# A nanobody against a Bacteroidota ubiquitin-like domain

The binder covers a surface made of a strand, a neighbouring helix and nearby loops on a ubiquitin-like domain-containing protein from Bacteroidota. Every structure and binding change here is a computed prediction, and none is confirmed by measurement.

Target: MADYNETSVINVIIRLMPGGDELDVELPLYSTGKEIIEELLNSDLVPRNDPQGNPYTYKLVSKDSGMEIVPEKSLHSLGVKAGNTLLMMPELVAGA

Starting nanobody: QVQLVESGGGLVQAGGSLRLSCAASGIPIILPPMAWYRQDPGKQRALVARIATGGDTQYDDSVKGRFTISRDNAKNTVHLQMNSLKPEDTAVYYCNAELFFTPGGYWGQGTQVTVSS

The predicted pose of the binder on its target:
Amino acid sequence: MADYNETSVINVIIRLMPGGDELDVELPLYSTGKEIIEELLNSDLVPRNDPQGNPYTYKLVSKDSGMEIVPEKSLHSLGVKAGNTLLMMPELVAGA
Amino acid sequence: QVQLVESGGGLVQAGGSLRLSCAASGIPIILPPMAWYRQDPGKQRALVARIATGGDTQYDDSVKGRFTISRDNAKNTVHLQMNSLKPEDTAVYYCNAELFFTPGGYWGQGTQVTVSS
């Protein structure tokens, strides 16, 4: 059981790829990968579309563990720790 | 400003039911993920139930099958139906709204649930 001063939130670093800008953010501990990606998109922190108007697809990956923050699992269930870095990565799509 | 107003707490006999409500105001478009936490004296708040914007739910194991979280988007209200109540369910219950980029999120002031044997 992780010891938290606050049991509903966790501080992490989100690195926006490929540019490398970092955000020091407080996230809801029980939020899922899908929810975090949606909020980053809704906050206009990353582009939704490429220059041709096609939507980008994003995923989150923990730099510290190498694991994907899967869309349906929470930060808590994946064992994300305070201070971890989550990479907000556009997915490489082969001509789909 | 987001405000959360809780209601429905009280005293109930073991085996009984209560329905907690959390009315949210100041939410721009749709309810964010919402949750109920409980706090025992001297302890940190612990998750009881959570409902995502899309409707997916998470429950603490101790309440699965007895408690149900639900949302009414038309009224911006979240409910916790608490059935088959036990004395160990006695606690202060807090409603929480998970607002992205808002440190600490938003909390109601809590509602006491007391289950007598």

Residues are numbered sequentially along each chain, not by an antibody scheme. Each round makes substitutions in the parent, the best design up to that point.

## The loops around the contact patch

Problem: Binder residues Thr102 and Gly105, in CDR3, have no steady target contact. Does the T102V, G105S variant bind more tightly than the parent?

Solution: No, predicted binding is weaker, and the parent stays. The variant has no reliable pose. As neither original residue holds the target, the cost may lie in loop shape.

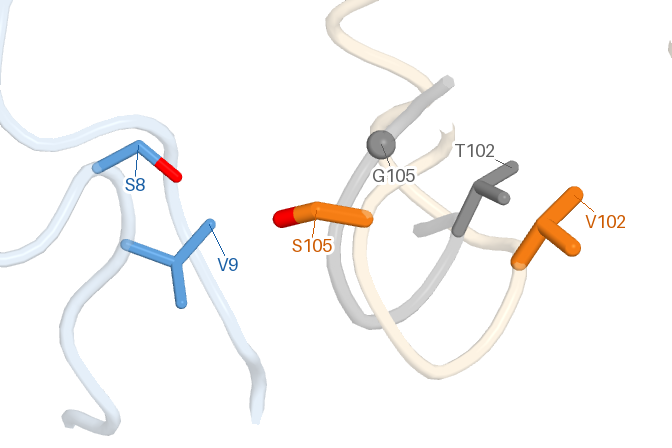
T102V and G105S near target Ser8 and Val9, with old side chains gray, new ones orange and target residues blue. Dashes in these pictures mark polar contacts in a single prediction; the discussion ignores those that don't recur across predictions.

Problem: Binder Pro32, in CDR1, also lacks a steady contact, as does Gly105. Would P32H with G105S be worth keeping?

Solution: No, modelled binding declines, and the pair is dropped. No convincing complex emerges. Proline restrains a backbone and glycine permits unusual turns, so either substitution could disturb a loop.

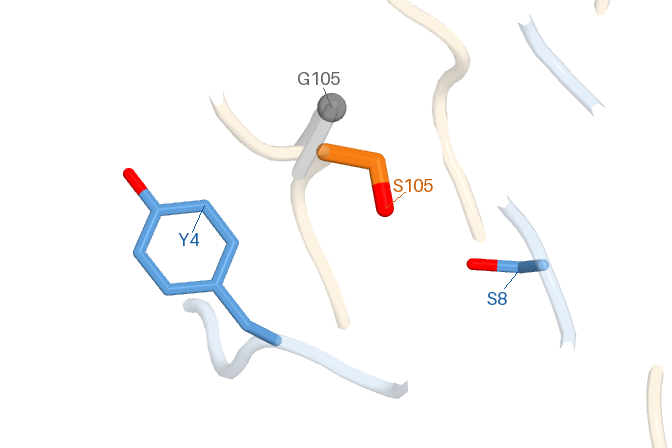
G105S near target Tyr4 and Ser8.

Problem: Binder Ala52, in CDR2, grazes target Glu35. Suppose A52R were introduced: what would happen to binding?

Solution: It is predicted to weaken sharply, so Ala52 stays. The variant cannot be placed with confidence. Arginine could in principle pair with glutamate, but this spot may lack room for a larger side chain.

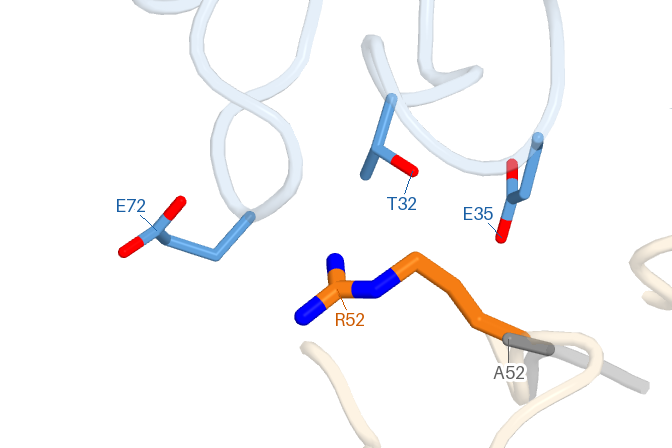
A52R overlaid on the parent's pose, near target Thr32, Glu35 and Glu72.

Problem: Binder Ile30, in CDR1, has no steady contact, and Pro103, in CDR3, only brushes target Glu26. Does the I30F, P103A variant retain less affinity than the parent?

Solution: No, it is predicted to hold more, and it becomes the parent. Phe30 makes no steady contact and Ala103 still brushes Glu26, but other contacts move. Binder Tyr37 now rests against target Tyr30, and binder Phe100 gains target Ser31 and Glu35 while leaving Leu27. Binder Arg45 loses its backbone hydrogen bond to target Thr7, and binder Glu98 is no longer close to the like-charged target Glu35. CDR3 may be settling differently, though neither substitution can take sole credit.

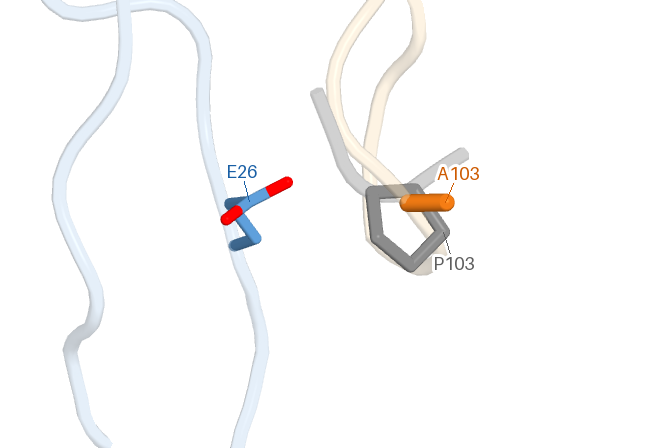
P103A beside target Glu26.

## CDR3 against the strand and helix

Problem: Binder Phe100 packs against target Pro28, Ser31, Glu35, Ile36 and Glu39. Binder Phe101 lies against target Val25, Leu27, Glu39 and Leu40, and shares a backbone hydrogen bond with Glu26. How would binding shift with F100S and F101W?

Solution: It is expected to weaken greatly, and both phenylalanines stay. No dependable pose remains. Serine offers little surface for this largely nonpolar patch, and tryptophan may be too bulky; either could be responsible.

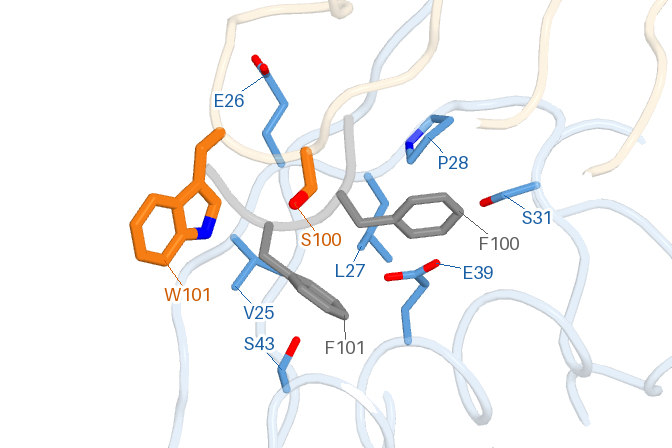
F100S and F101W overlaid on the parent's pose, near target Val25, Leu27, Pro28 and Glu39.

Problem: Binder Leu99, in CDR3, makes only slight contact with target Pro28. Does the L99R variant bind more tightly?

Solution: Yes, it is predicted to, and Arg99 is carried forward. It only skims target Glu26 and Pro28. Binder Arg45 regains its backbone bond to target Thr7, binder Gln44 leaves target Asn5, and binder Glu98 again nears target Glu35. Positive charge may suit this acidic target, but no new salt bridge appears to explain the gain.

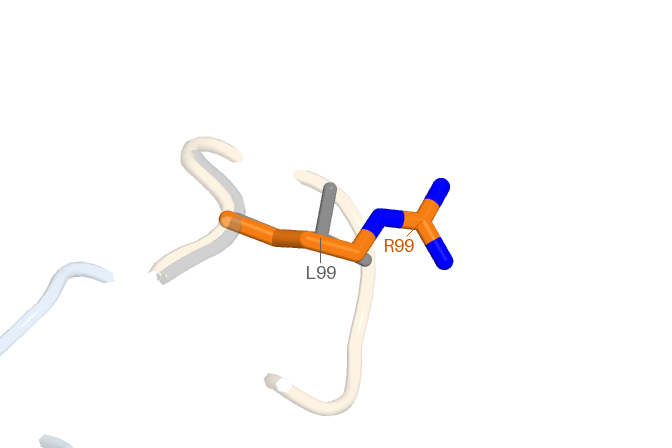
L99R, with no target residue close enough to be drawn.

Problem: Binder Phe100 still spans target Pro28 and the helix, while Phe101 covers Val25, Leu27 and Leu40. Would F100D with F101Y be worth adopting?

Solution: No, computed binding falls steeply, and the parent stands. The pose becomes uncertain. Aspartate would bring negative charge toward target Glu35 and Glu39, and tyrosine a hydroxyl toward nonpolar side chains, so both are plausible culprits.

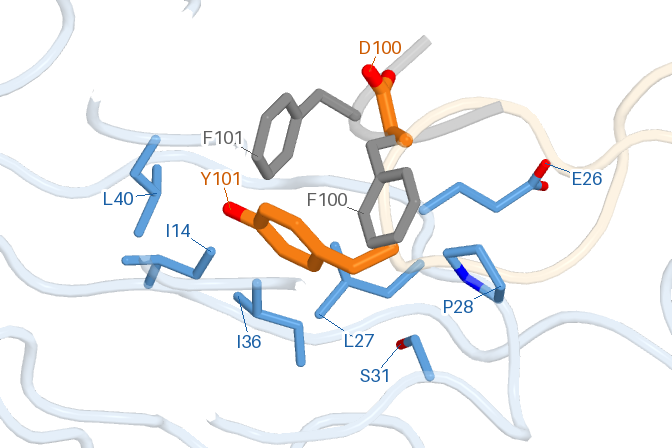
F100D and F101Y overlaid on the parent's pose, near target Leu27, Pro28, Ile36 and Leu40.

Problem: Binder Glu98 rests on target Pro28, close to the like-charged Glu35, and binder Phe100 also contacts both. Suppose E98V and F100L were introduced: what would follow?

Solution: Predicted binding drops substantially, and the pair is set aside. There is no trustworthy pose. Any relief of charge repulsion is evidently not enough; leucine may cover less than the flat ring does, or Glu98 may have a useful role of its own.

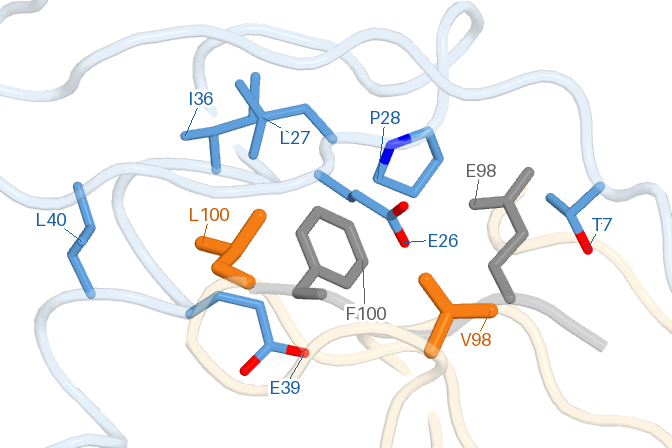
E98V and F100L near target Leu27, Pro28, Ile36 and Glu39.

Problem: In the current parent, binder Thr102 grazes target Glu26, and binder Gly105 grazes target Tyr4. Does the T102V, G105S variant of this parent retain less affinity?

Solution: No, its predicted affinity is higher, and it becomes the parent. Val102 brushes Glu26, and Ser105 brushes target Ser8. Binder Gln44 moves from target Thr7 to Asn5, and binder Arg45 loses its bond to Thr7. These small shifts do not explain the gain. The same pair fares worse in the first round, so its effect appears to depend on the I30F, P103A and L99R background.

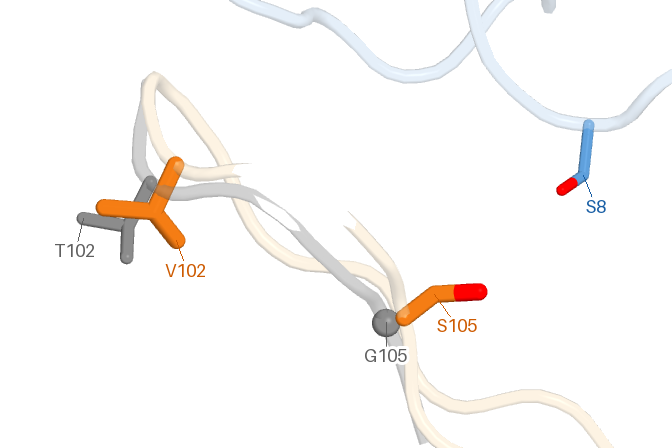
T102V and G105S near target Ser8.

## CDR2 and the helix

Problem: Binder Asp56, in CDR2, forms a salt bridge with target Lys34. How would binding shift with D56S?

Solution: It is predicted to weaken markedly, so Asp56 stays. The variant finds no secure pose. Serine is shorter and uncharged, and since it is the only substitution, the missing salt bridge is the likely cause.

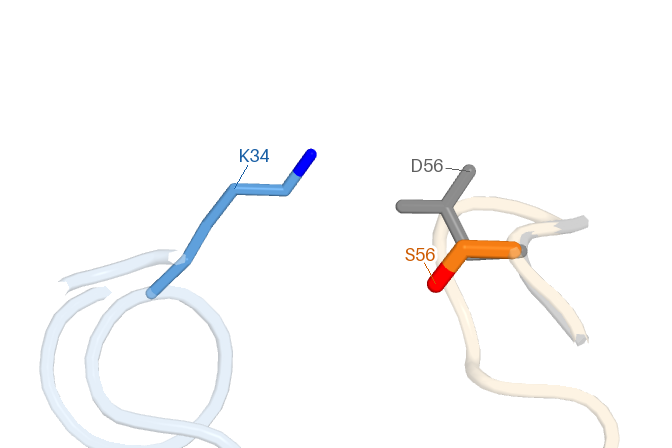
D56S overlaid on the parent's pose, beside target Lys34.

Problem: Binder Ala52 lightly touches target Glu35, and binder Phe101 packs between the target's strand and helix. Does the A52V, F101Y variant bind more tightly?

Solution: No, modelled binding is far weaker, and neither substitution is kept. Its placement is unreliable. Valine could crowd position 52, as arginine may, or the tyrosine hydroxyl could sit poorly near target Leu27 and Leu40. This round cannot separate the two.

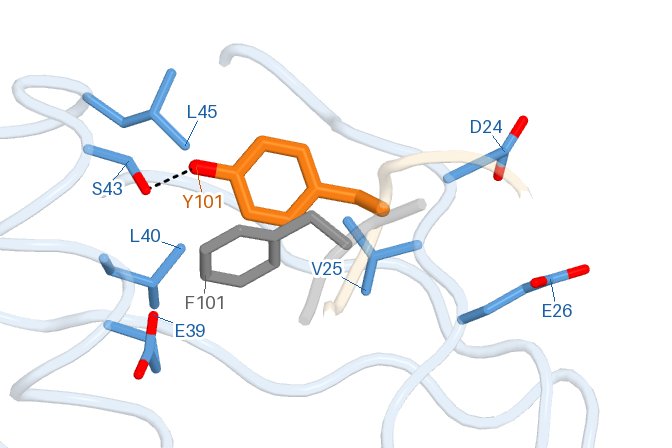
F101Y near target Val25, Glu26, Glu39 and Leu40.

## CDR3 and its neighbours along the strand

Problem: Binder Glu98 packs against target Pro28, and binder Val102 just reaches target Glu26. Would E98N with V102Y be worth keeping?

Solution: No, predicted binding declines heavily, and the parent stays. Asn98 keeps the Pro28 contact and hydrogen-bonds to target Ser8, while Tyr102 lies against target Val25. Binder Tyr37 loses its packing on Ser8. These contacts do not account for so large a decline, a reminder that added contacts need not mean a better design.

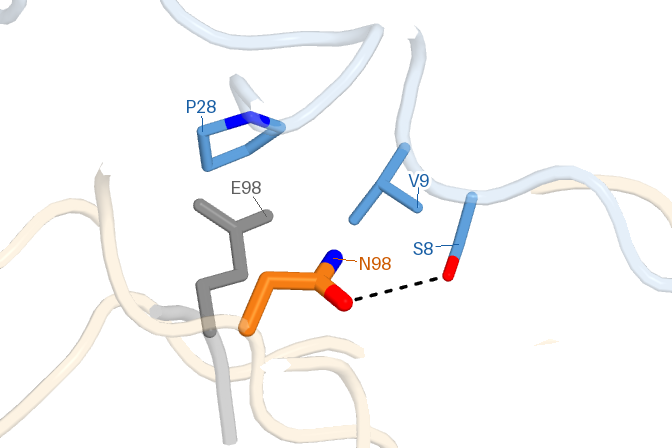
E98N near target Ser8, Val9 and Pro28.

Problem: Binder Ala103 has only a glancing contact with target Glu26. Suppose A103P restored the starting proline: what would happen?

Solution: Binding is expected to weaken severely, so Ala103 remains. No well-defined pose is found. Proline's rigid ring may distort the loop between Phe101 and Gly104, whose backbones both bond to Glu26. This supports a role for P103A in the earlier gain, while leaving the contribution of I30F unknown.

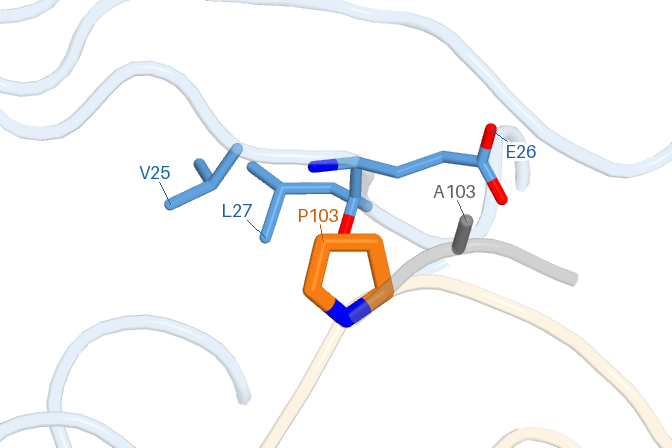
A103P overlaid on the parent's pose, near target Val25, Glu26 and Leu27.

Problem: Binder Phe101 contacts target Val25, Leu27, Glu39 and Leu40, with its backbone bonded to Glu26. Does the F101L variant retain less affinity?

Solution: Yes, far less by prediction, and Phe101 stays. The variant lacks a credible pose. This lone substitution suggests that being hydrophobic is not enough. Together with the tryptophan and tyrosine rounds, it points to a site that fits phenylalanine's particular size and shape.

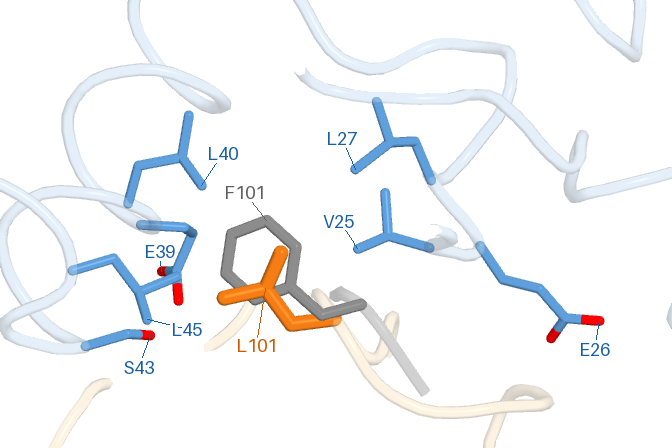
F101L near target Val25, Leu27, Glu39 and Leu40.

Problem: Binder Phe100 covers target Pro28, Ser31, Glu35, Ile36 and Glu39, while binder Val102 skims target Glu26. How would binding shift with F100V and V102T?

Solution: Computed binding weakens greatly, and both are discarded. The pose is again in doubt. Like serine, aspartate and leucine, valine probably cannot match the ring's broad contact, though V102T may share the blame.

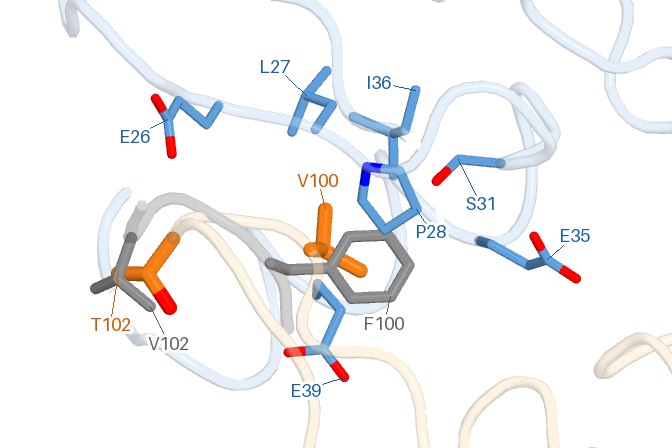
F100V and V102T near target Glu26, Pro28, Glu35 and Ile36.

Problem: Binder Arg50, in CDR2, packs against target Tyr30, hydrogen-bonds to its backbone and forms a salt bridge with target Glu35. Binder Glu98 rests on target Pro28. Does the R50Y, E98F variant bind more tightly?

Solution: No, predicted binding is much weaker, and the parent is retained. No firm pose emerges. Tyrosine cannot supply arginine's charge, and two new rings may crowd the interface, but their separate effects are unknown.

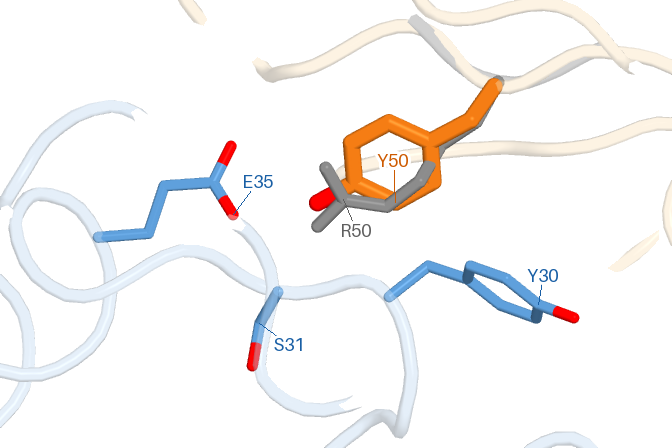
R50Y overlaid on the parent's pose, near target Tyr30, Ser31 and Glu35.

Problem: Binder Gly104 makes a backbone hydrogen bond to target Glu26. Would G104Y be worth adopting?

Solution: No, modelled binding declines sharply, and Gly104 stays. Tyr104 only grazes Glu26, the hydrogen bond is gone, and binder Gln44 shifts from target Asn5 to Thr7. Glycine probably permits a close approach or backbone shape that tyrosine cannot.

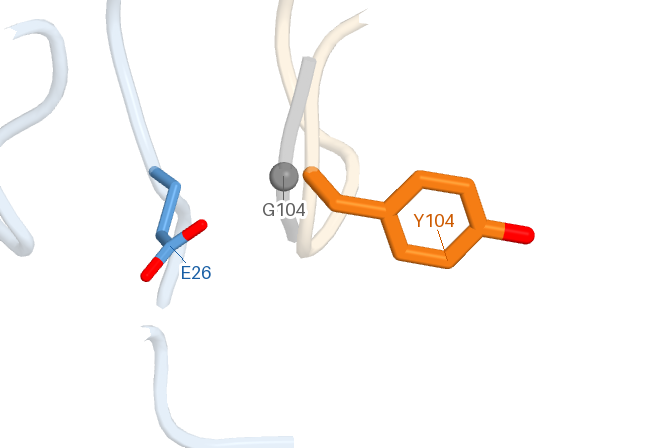
G104Y beside target Glu26.

## The whole interface

The best design comes from round nine and carries I30F, L99R, T102V, P103A and G105S. It is predicted to bind far better than the start, with a confidently modelled interface.

Final nanobody: QVQLVESGGGLVQAGGSLRLSCAASGIPIFLPPMAWYRQDPGKQRALVARIATGGDTQYDDSVKGRFTISRDNAKNTVHLQMNSLKPEDTAVYYCNAERFFVAGSYWGQGTQVTVSS

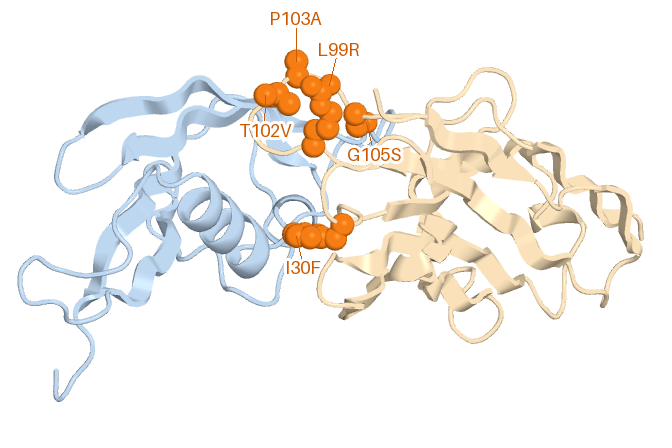
The final complex, with the target pale blue, the binder pale orange and side chains that differ from the start shown as orange spheres.

The predictions favor two phenylalanines at the centre of the binder's interface: Phe100 over target Pro28 and Ile36, and Phe101 against target Val25, Leu27 and Leu40. The evidence is more direct for Phe101, since Phe100 is only ever replaced alongside another residue. The backbones of Phe101 and Gly104 bond to target Glu26, and the loop around them does best with alanine at 103, arginine at 99 and, in that setting, valine at 102 with serine at 105.

Around this centre, the models favor complementary charges in CDR2, with binder Asp56 facing target Lys34 and binder Arg50 facing target Glu35. Binder Leu47, Arg50 and Gln58 hold target Tyr30, binder Glu98 rests on target Pro28, and framework residues Tyr37, Trp107 and Gln44 meet target Ser8 and Asn5.

The predictions argue against replacing either phenylalanine, removing the CDR2 charges, enlarging Ala52, returning proline to 103 or putting a bulky side chain at 104. They favor keeping the main contacts intact and varying the lightly touching CDR3 positions beside them.